Mutating a nanobody against NinG

The target is the bacteriophage lambda NinG protein from Bacteroidota.

Target sequence: MEASIIRHYHNKSISQLIKLATKYFNNFIRQRGTSGGYFTCISCGRTQSISQLNAGHFYSAGAHAVTRFDEDNTWEQCIRCNLHLHGNLTYYRKGLEQKIGLNRLRKLDEKIAMSRHTHFRWDRFSLIEIIERYKSKVL

Starting nanobody, numbered sequentially along the chain rather than by an antibody scheme: QVQLVESGGGLVRTGGSLRLSCAASGSTYSFRYMKWYRQAPGLQREWIATIARGGPTNYASSVEGRFTGSRENEETVYLYLNNLEPEDTAVYYCEVWSSYDNRYYWGQGTQVTVSS

Modelled complex:
């Protein structure tokens, strides 16, 4: 990564970088999950207007930092399932099997299991890389 | 690689009916959702129906009550278009997600033209 890019972010804290990375990553997830102003919820399977669209995490971002920016862990989910049903995780997992297949889902589970033996934290350099990556993917 | 082929489009009069089909071929992975969209000239592509394996089928409000989706098998869906109006004139597309290729696939579409 070019030094000029790193310098561009020099006045932002880790917390501010996480918020910015979350903004661009979630925008990418919503864009990936949308066609014609609609999405189909990964958990309940209903197609709804994008006014109901969240970037829903299977392994929550708050509890599982390692998967916060994982494209296999984050999919289009409606507000009802994400907020009212607390992620609707049983049905989320069934939808995830279709989206990524059993092999990638097993790898996602293993990533979480391995992370329980470490104090994973996002560093400044990795967060800047995430921000730059997802800025370029959102059009 | 997945290929989608829509068929069954044509010219019909107002009040007429058509049956569209969408067949997936090539890679025969199970698709949880097969979706129908349409695009009228000069307009954005519009979602109209989602046909789920073993789950609910849902429709856009613009076609609910007139269009009925059904699933023949893992690779084939139908869309029954009833009581057609000139505003239903569009190219009709189907869409699936492939976990093998990690991408969406679209067909080339089938033209429906409704004359007054």
């Amino acid at each position: 990564m070019e030094a000029s890019i790193i310098r561009h972010y020099h006045n932002k804290s880790i917390s501010q970088l996480i918020k910015l990375a979350t903004k661009y990553f979630n925008n990418f997830i919503r864009q990936r999950g949308t066609s014609g102003g609609y999405f189909t919820c990964i958990s309940c399977g209903r197609t709804q207007s994008i006014s109901q669209l969240n970037a829903g995490h299977f392994y929550s971002a708050g509890a599982h930092a390692v998967t916060r920016f994982d494209e296999d862990n984050t999919w289009e989910q409606c507000i009802r399932c994400n907020l009212h049903l607390h992620g609707n995780l049983t049905y989320y997992r069934k939808g995830l099997e279709q989206k990524i297949g059993l092999n990638r889902l097993r790898k996602l589970d293993e990533k979480i299991a391995m992370s329980r033996h470490t104090h994973f934290r996002w560093d400044r350099f990795s967060l800047i890389e995430i921000i730059e990556r997802y800025k370029s993917k959102v059009l | 690689q997945v290929q989608l082929v829509e068929s069954g489009g044509g010219l019909v009069r107002t009040g007429g009916s058509l049956r569209l089909s969408c067949a997936a071929s090539g890679s025969t992975y199970s698709f949880r959702y097969m979706k129908w969209y349409r695009q009228a000239p000069g307009l954005q592509r519009e979602w109209i129906a989602t046909i789920a394996r073993g789950g609910p089928t849902n429709y856009a409000s613009s076609v609910e009550g007139r269009f009925t989706g059904s699933r023949e098998n893992e690779e084939t869906v139908y869309l029954y278009l009833n009581n057609l109006e000139p505003e239903d004139t569009a190219v009709y597309y189907c869409e699936v997600w492939s976990s093998y290729d990690n991408r969406y696939y679209w067909g080339q579409g089938t033209q429906v033209t409704v004359s007054s």

Every structure and binding outcome described here comes from a predictive model, not from measurement.

The first design makes Tyr104→Glu in the nanobody's CDR3, where the tyrosine hydrogen-bonds to target Lys99. Predicted affinity falls, and the starting sequence remains the baseline. The model cannot place the mutant reliably. Glutamate might seem a natural partner for lysine, but its charge apparently does not make up for the lost ring.

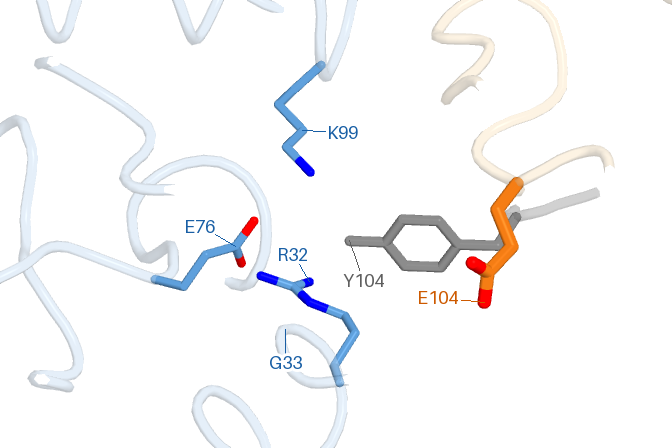
Tyr104→Glu near target Arg32, Gly33, Glu76 and Lys99, with the old side chain in gray, the new one in orange and target residues in blue. Only one of the repeated predictions is pictured each time, with dashes for its possible hydrogen bonds; the text counts only contacts that most of the models share.

Arg32→Lys changes a CDR1 residue that hydrogen-bonds to the backbone of target Ile42 and rests against target Gln98. Computed binding goes down, and the mutation is dropped. No dependable complex emerges. Lysine keeps the positive charge, perhaps without reproducing the hydrogen bond that arginine offers in return.

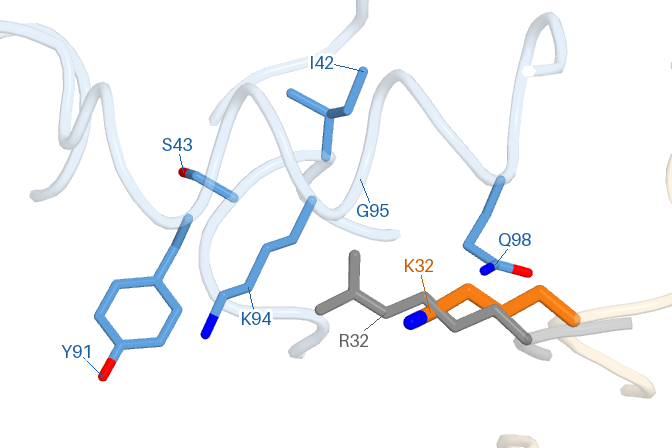
Arg32→Lys near target Ile42, Lys94, Gly95 and Gln98.

The next design pairs Tyr33→Asn with Tyr104→Asp. In the baseline, Tyr33 of CDR1 lies against target Thr40 and Gly45, while Tyr104 bonds to target Lys99. The predicted effect is negative, so neither is kept. The binding mode becomes uncertain, and with both rings removed together, the loss cannot be assigned to either.

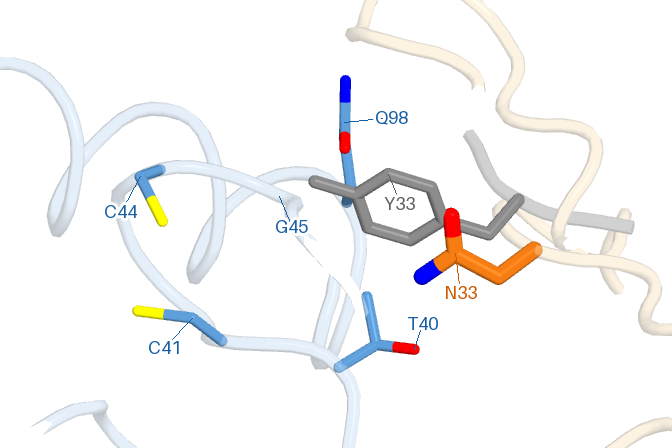
Tyr33→Asn near target Thr40, Gly45 and Gln98.

Thr50→Tyr and Tyr104→Gln are also tried together. Thr50, in CDR2, hydrogen-bonds to target Thr47, and Tyr104 to target Lys99. The pair is predicted to diminish binding and is set aside. The model finds no convincing arrangement. Crowding at position 50, the missing ring at 104, or both could be responsible.

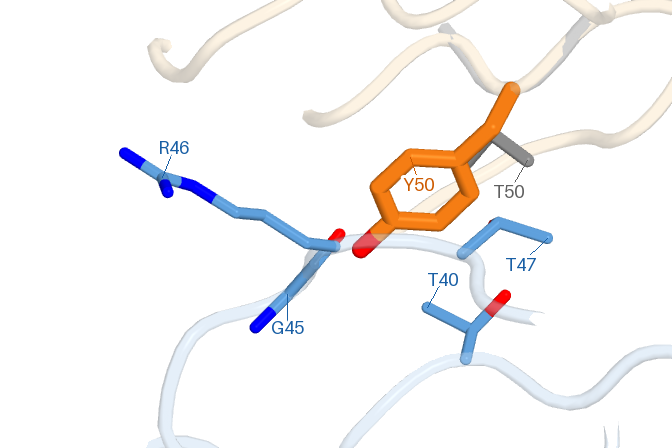
Thr50→Tyr overlaid on the baseline pose, near target Thr40, Gly45, Arg46 and Thr47.

Tyr104→Pro replaces the same partner of target Lys99 on its own. Predicted affinity falls, leaving the baseline unchanged. The placement is again unreliable. Proline has no side-chain group for hydrogen bonding and restricts the backbone, and either property could disturb CDR3.

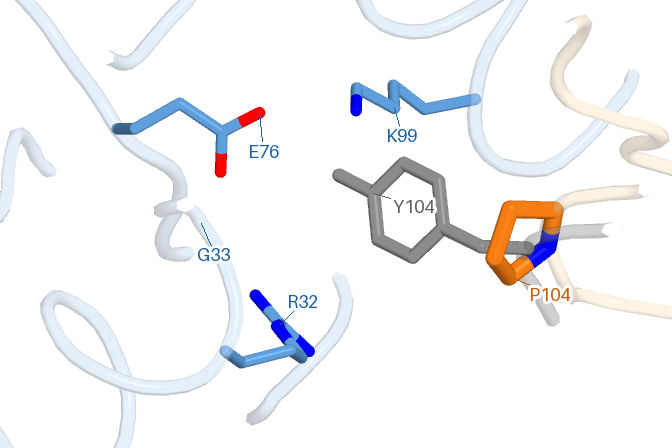
Tyr104→Pro near target Arg32, Gly33, Glu76 and Lys99.

Arg32→Tyr returns to the CDR1 arginine that touches target Ile42 and Gln98. This mutation is predicted to boost binding, and the design becomes the baseline. The contacts do not explain the gain: the tyrosine has no persistent partner, and framework Trp106 loses its contact with target Ser35. One possibility is that removing a positive charge helps near a surface carrying target Lys94 and Lys99.

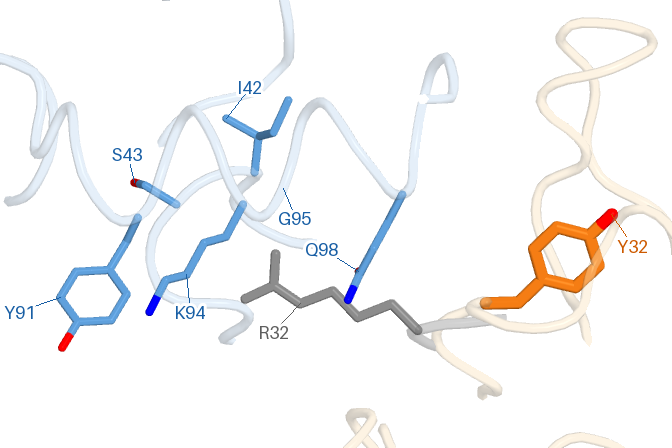
Arg32→Tyr near target Ile42, Lys94, Gly95 and Gln98.

Phe31→Thr and Lys35→Ser both alter CDR1. Phe31 makes no lasting contact with the target, whereas Lys35 hydrogen-bonds to target Thr40. Computed binding goes down sharply, and both are discarded. No trustworthy complex is obtained. Losing the lysine's bond is a plausible cause, although this design cannot exclude a role for Phe31 in shaping the loop.

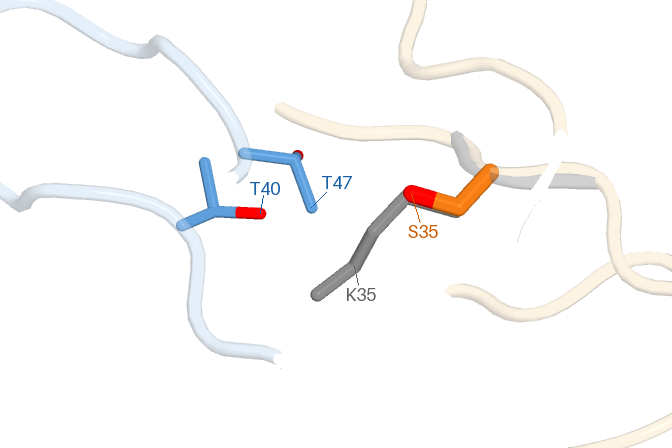
Lys35→Ser overlaid on the baseline pose, near target Thr40 and Thr47.

Tyr33→Glu replaces a CDR1 ring that now leans on target Gly45. It is predicted to be tolerated, without a clear gain, so the baseline keeps its tyrosine. The glutamate touches target Thr40 and forms a salt bridge with target Lys99. That pairing may merely offset the lost ring and the cost of taking a charge out of water.

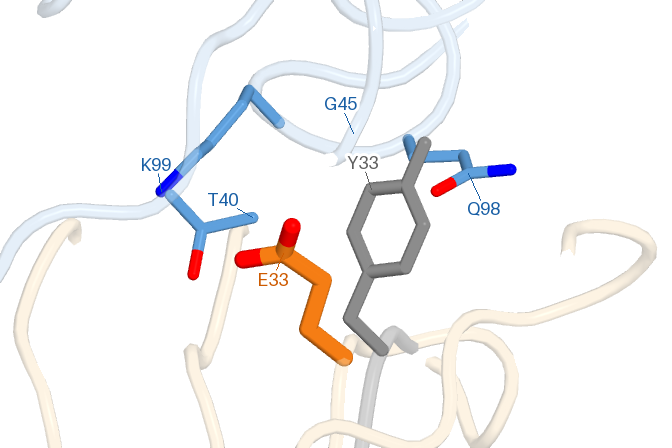
Tyr33→Glu near target Thr40, Gly45, Gln98 and Lys99.

Next comes Tyr104→His. In the current baseline, this tyrosine hydrogen-bonds to the backbone of target Gly33 and sits against target Ser35. Predicted affinity rises sharply, and the mutation is carried forward. Histidine keeps the Ser35 contact and bonds to the backbone of target Arg32 instead. Nanobody Trp106 regains target Ser35, while nanobody Tyr33, Trp97 and Ser99 lose contacts with target Gly45, Arg32 and Arg104, respectively. A compact ring that can hydrogen-bond seems to suit this spot. The glutamate, aspartate, glutamine and proline tried on the starting sequence all lack that combination.

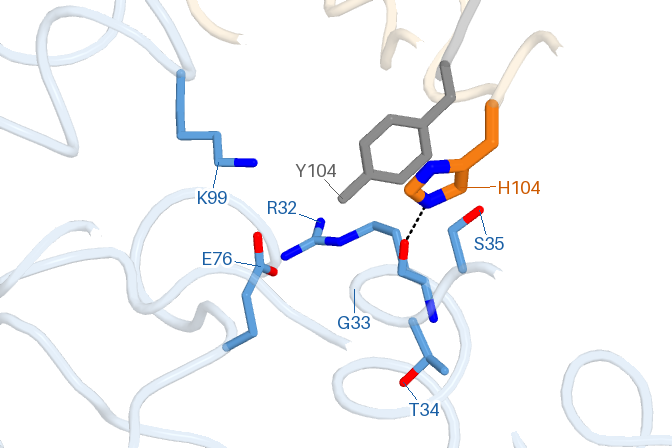
Tyr104→His near target Arg32, Gly33, Thr34 and Ser35.

Ala52→Leu enlarges a CDR2 residue that has no regular contact with the target. The predicted effect is positive, giving a new baseline. Leucine reaches target Gly45, probably covering surface that a glycine leaves accessible and alanine is too short to fill. Elsewhere on the nanobody, Tyr32 gains contact with target Lys99, Arg53 settles against target Gln98, and the Ser99 backbone bonds to target Arg104 again. Nanobody Tyr33 loses a contact with target Thr40.

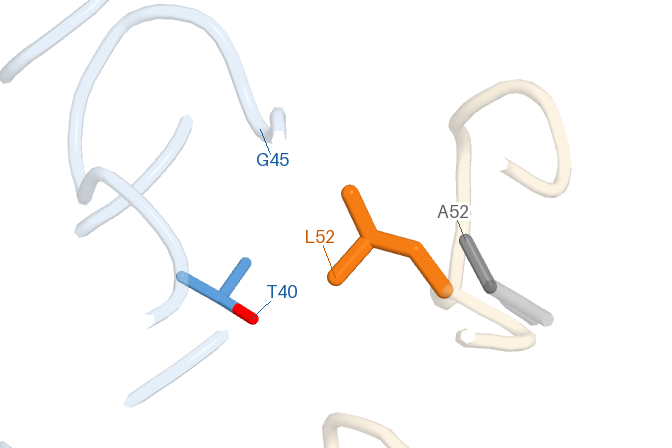
Ala52→Leu near target Thr40 and Gly45.

Glu95→Ser shortens a CDR3 residue that only grazes target Ser35. The change is predicted to be highly damaging and is not kept. Serine makes no sustained contact, and nanobody Arg53 stops resting against target Gln98, though nanobody Tyr33 recovers target Thr40. These shifts hardly account for so large a loss. The glutamate may help organize neighboring nanobody side chains, a role that target contacts would not reveal.

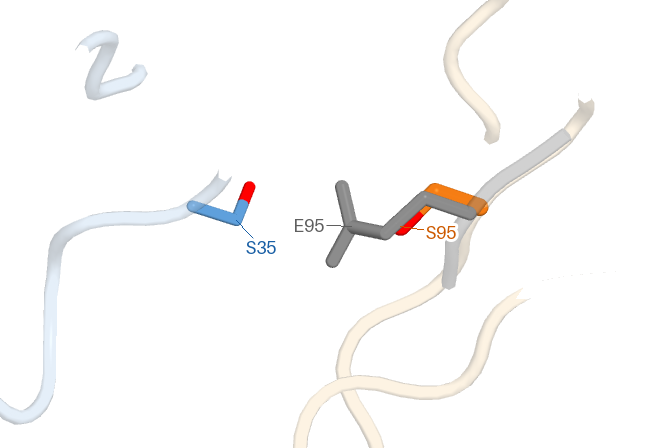
Glu95→Ser near target Ser35.

Thr50→Leu changes the CDR2 threonine that hydrogen-bonds to target Thr47, this time with no accompanying mutation. Computed binding drops steeply, so threonine stays. The model cannot settle on a binding mode. Leucine adds bulk and removes the hydroxyl. Together with the earlier tyrosine design, this suggests that the position needs a small polar side chain.

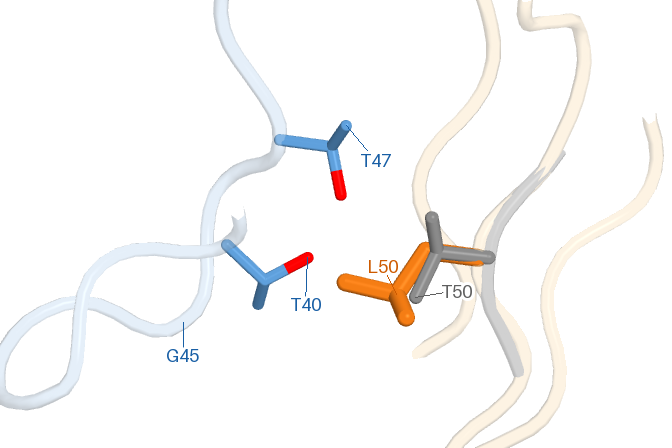
Thr50→Leu overlaid on the baseline pose, near target Thr40, Gly45 and Thr47.

Lys35→Ser is now tested alone, at the CDR1 position bonded to target Thr40. It is predicted to diminish binding greatly and is rejected. The serine no longer engages the target, and nanobody Arg53 again stops resting against target Gln98. Serine can hydrogen-bond, but is probably too short to span this gap. This mutation alone could therefore explain the earlier loss alongside Phe31→Thr.

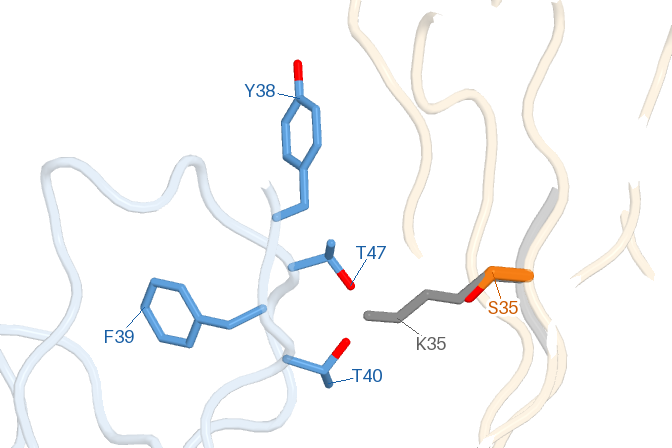
Lys35→Ser near target Tyr38, Phe39, Thr40 and Thr47.

Trp97→Phe and Asn102→Ser arrive together in CDR3. Trp97 lies against target Trp75 and Lys99, while Asn102 only brushes target Arg32, Trp75 and Arg104. The pair is predicted to be advantageous, and both enter the baseline. Phenylalanine keeps the tryptophan's partners and adds target Arg32, which the serine touches only lightly. Nanobody Tyr37 gains a hydrogen bond to target Ser35, and nanobody Ser99 gains one to the backbone of target Lys99. Smaller side chains may let the loop sit closer, but neither mutation can be credited separately.

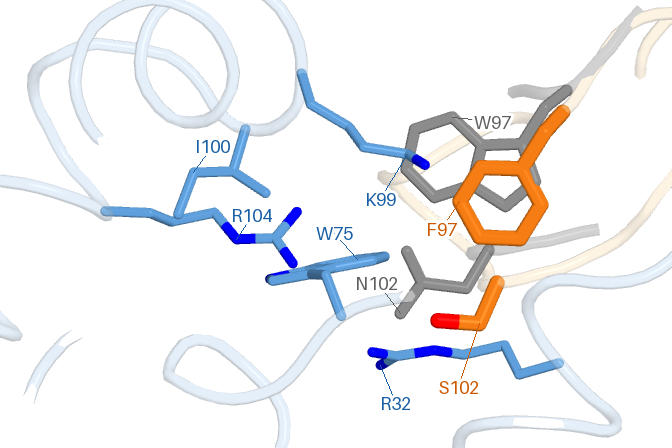
Trp97→Phe and Asn102→Ser near target Arg32, Trp75, Lys99 and Arg104.

Tyr32→Trp enlarges the CDR1 ring that now rests against target Gln98 and Lys99. Predicted affinity holds about level, and the baseline stands. Tryptophan keeps those partners and also reaches target Thr40, Ile42 and Gly45. Touching more of the target brings no evident benefit here, perhaps because accommodating the larger ring carries its own cost.

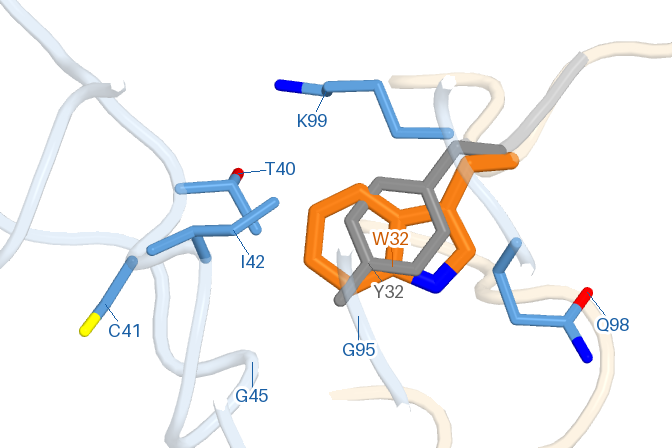
Tyr32→Trp near target Thr40, Ile42, Gly45, Gln98 and Lys99.

Arg53→Asp reverses a charge in CDR2. The arginine lies along target Gln98 and hydrogen-bonds to both its side chain and its backbone. Computed binding goes down, so arginine is retained. Aspartate makes only glancing contact with that glutamine. Nanobody Phe97 also loses contact with target Lys99, while nanobody Ser99 moves against it. The short acid probably lacks both the reach and the hydrogen-bond donors that arginine supplies.

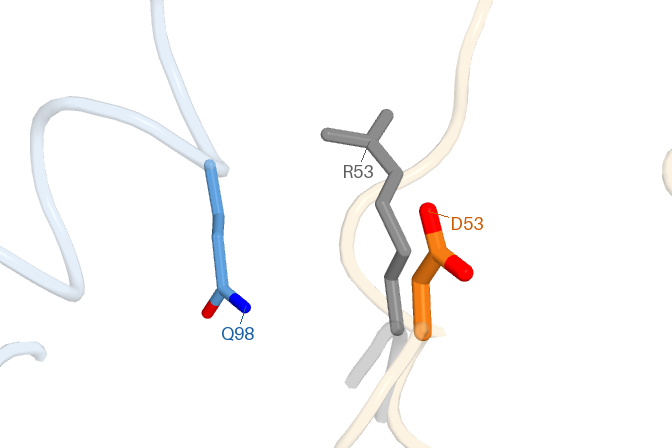
Arg53→Asp near target Gln98.

Tyr100→Asp alters a CDR3 residue in faint contact with target Arg104. The predicted effect is neutral, and the mutation is not adopted. Aspartate stays just as loosely associated with the arginine. The position seems too peripheral for opposite charges to form a useful pair.

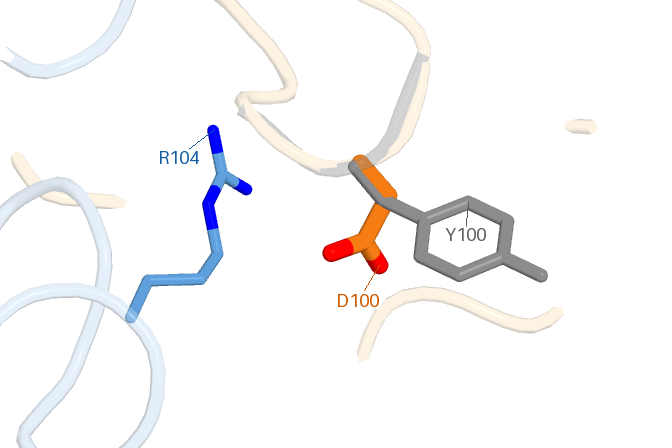
Tyr100→Asp near target Arg104.

Tyr32→Asn puts a small amide in place of the CDR1 ring beside target Gln98 and Lys99. It is predicted to be tolerated, with little change, and tyrosine remains. Asparagine keeps both contacts, and nanobody Tyr37 gains a close contact with target Ser35. Since tyrosine, tryptophan and asparagine fare alike, the earlier gain at this position may owe more to removing arginine's charge than to adding a ring.

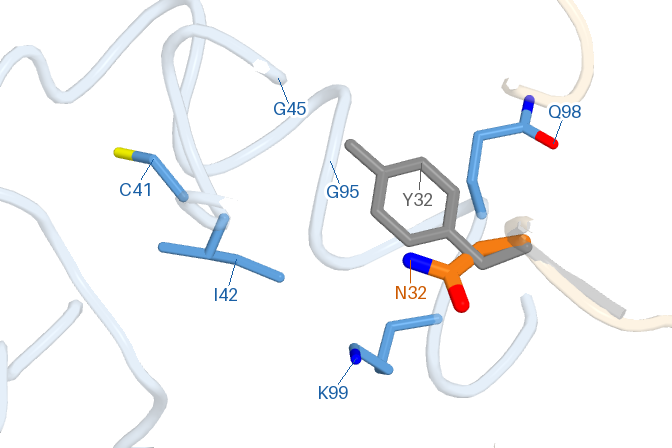
Tyr32→Asn near target Ile42, Gly95, Gln98 and Lys99.

The best design overall carries Arg32→Tyr, Ala52→Leu, Trp97→Phe, Asn102→Ser and Tyr104→His. Its predicted affinity is far higher than that of the starting nanobody, and its interface is modelled with confidence.

Final sequence: QVQLVESGGGLVRTGGSLRLSCAASGSTYSFYYMKWYRQAPGLQREWIATILRGGPTNYASSVEGRFTGSRENEETVYLYLNNLEPEDTAVYYCEVFSSYDSRHYWGQGTQVTVSS

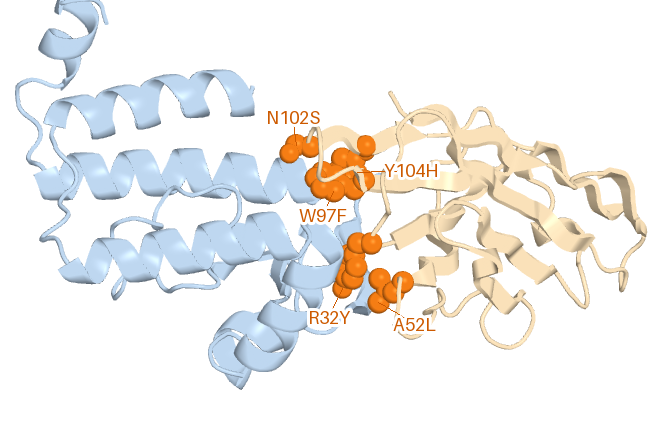
The final complex, with the target in pale blue, the nanobody in pale orange and side chains that differ from the start as orange spheres.

Against the target's strands, the predictions favor polar side chains of the appropriate length: a long Lys35 to reach target Thr40 and a small Thr50 to meet target Thr47. A hydrophobic Leu52 covers target Gly45. Nanobody Trp47 rests against target Tyr38 and Thr47, and nanobody Asn58 bonds to the backbone nearby, although neither was varied.

Around target Arg32 to Gly36, the predictions favor a compact, hydrogen-bonding ring at nanobody position 104, where histidine bonds to the backbone of target Arg32 and Thr34. They also favor keeping nanobody Glu95, which in the final model bonds to target Ser35, with framework Tyr37 and Trp106 alongside. Near target Trp75, Gln98 and Lys99, the favored nanobody has an aromatic residue at 97 (phenylalanine, tested only with Ser102), a long hydrogen-bond donor at 53 and an uncharged residue at 32, where size matters little.

The predictions argue against shortening the nanobody's Lys35, Arg53 or Glu95, enlarging Thr50, placing a positive charge at 32, or putting an acid or proline at 104. Adding acids near the target's basic residues brings no predicted gain at nanobody positions 33 or 100. What the predictions favor on this target is a close fit and well-placed hydrogen bonds, more than extra charge pairing or sheer contact area.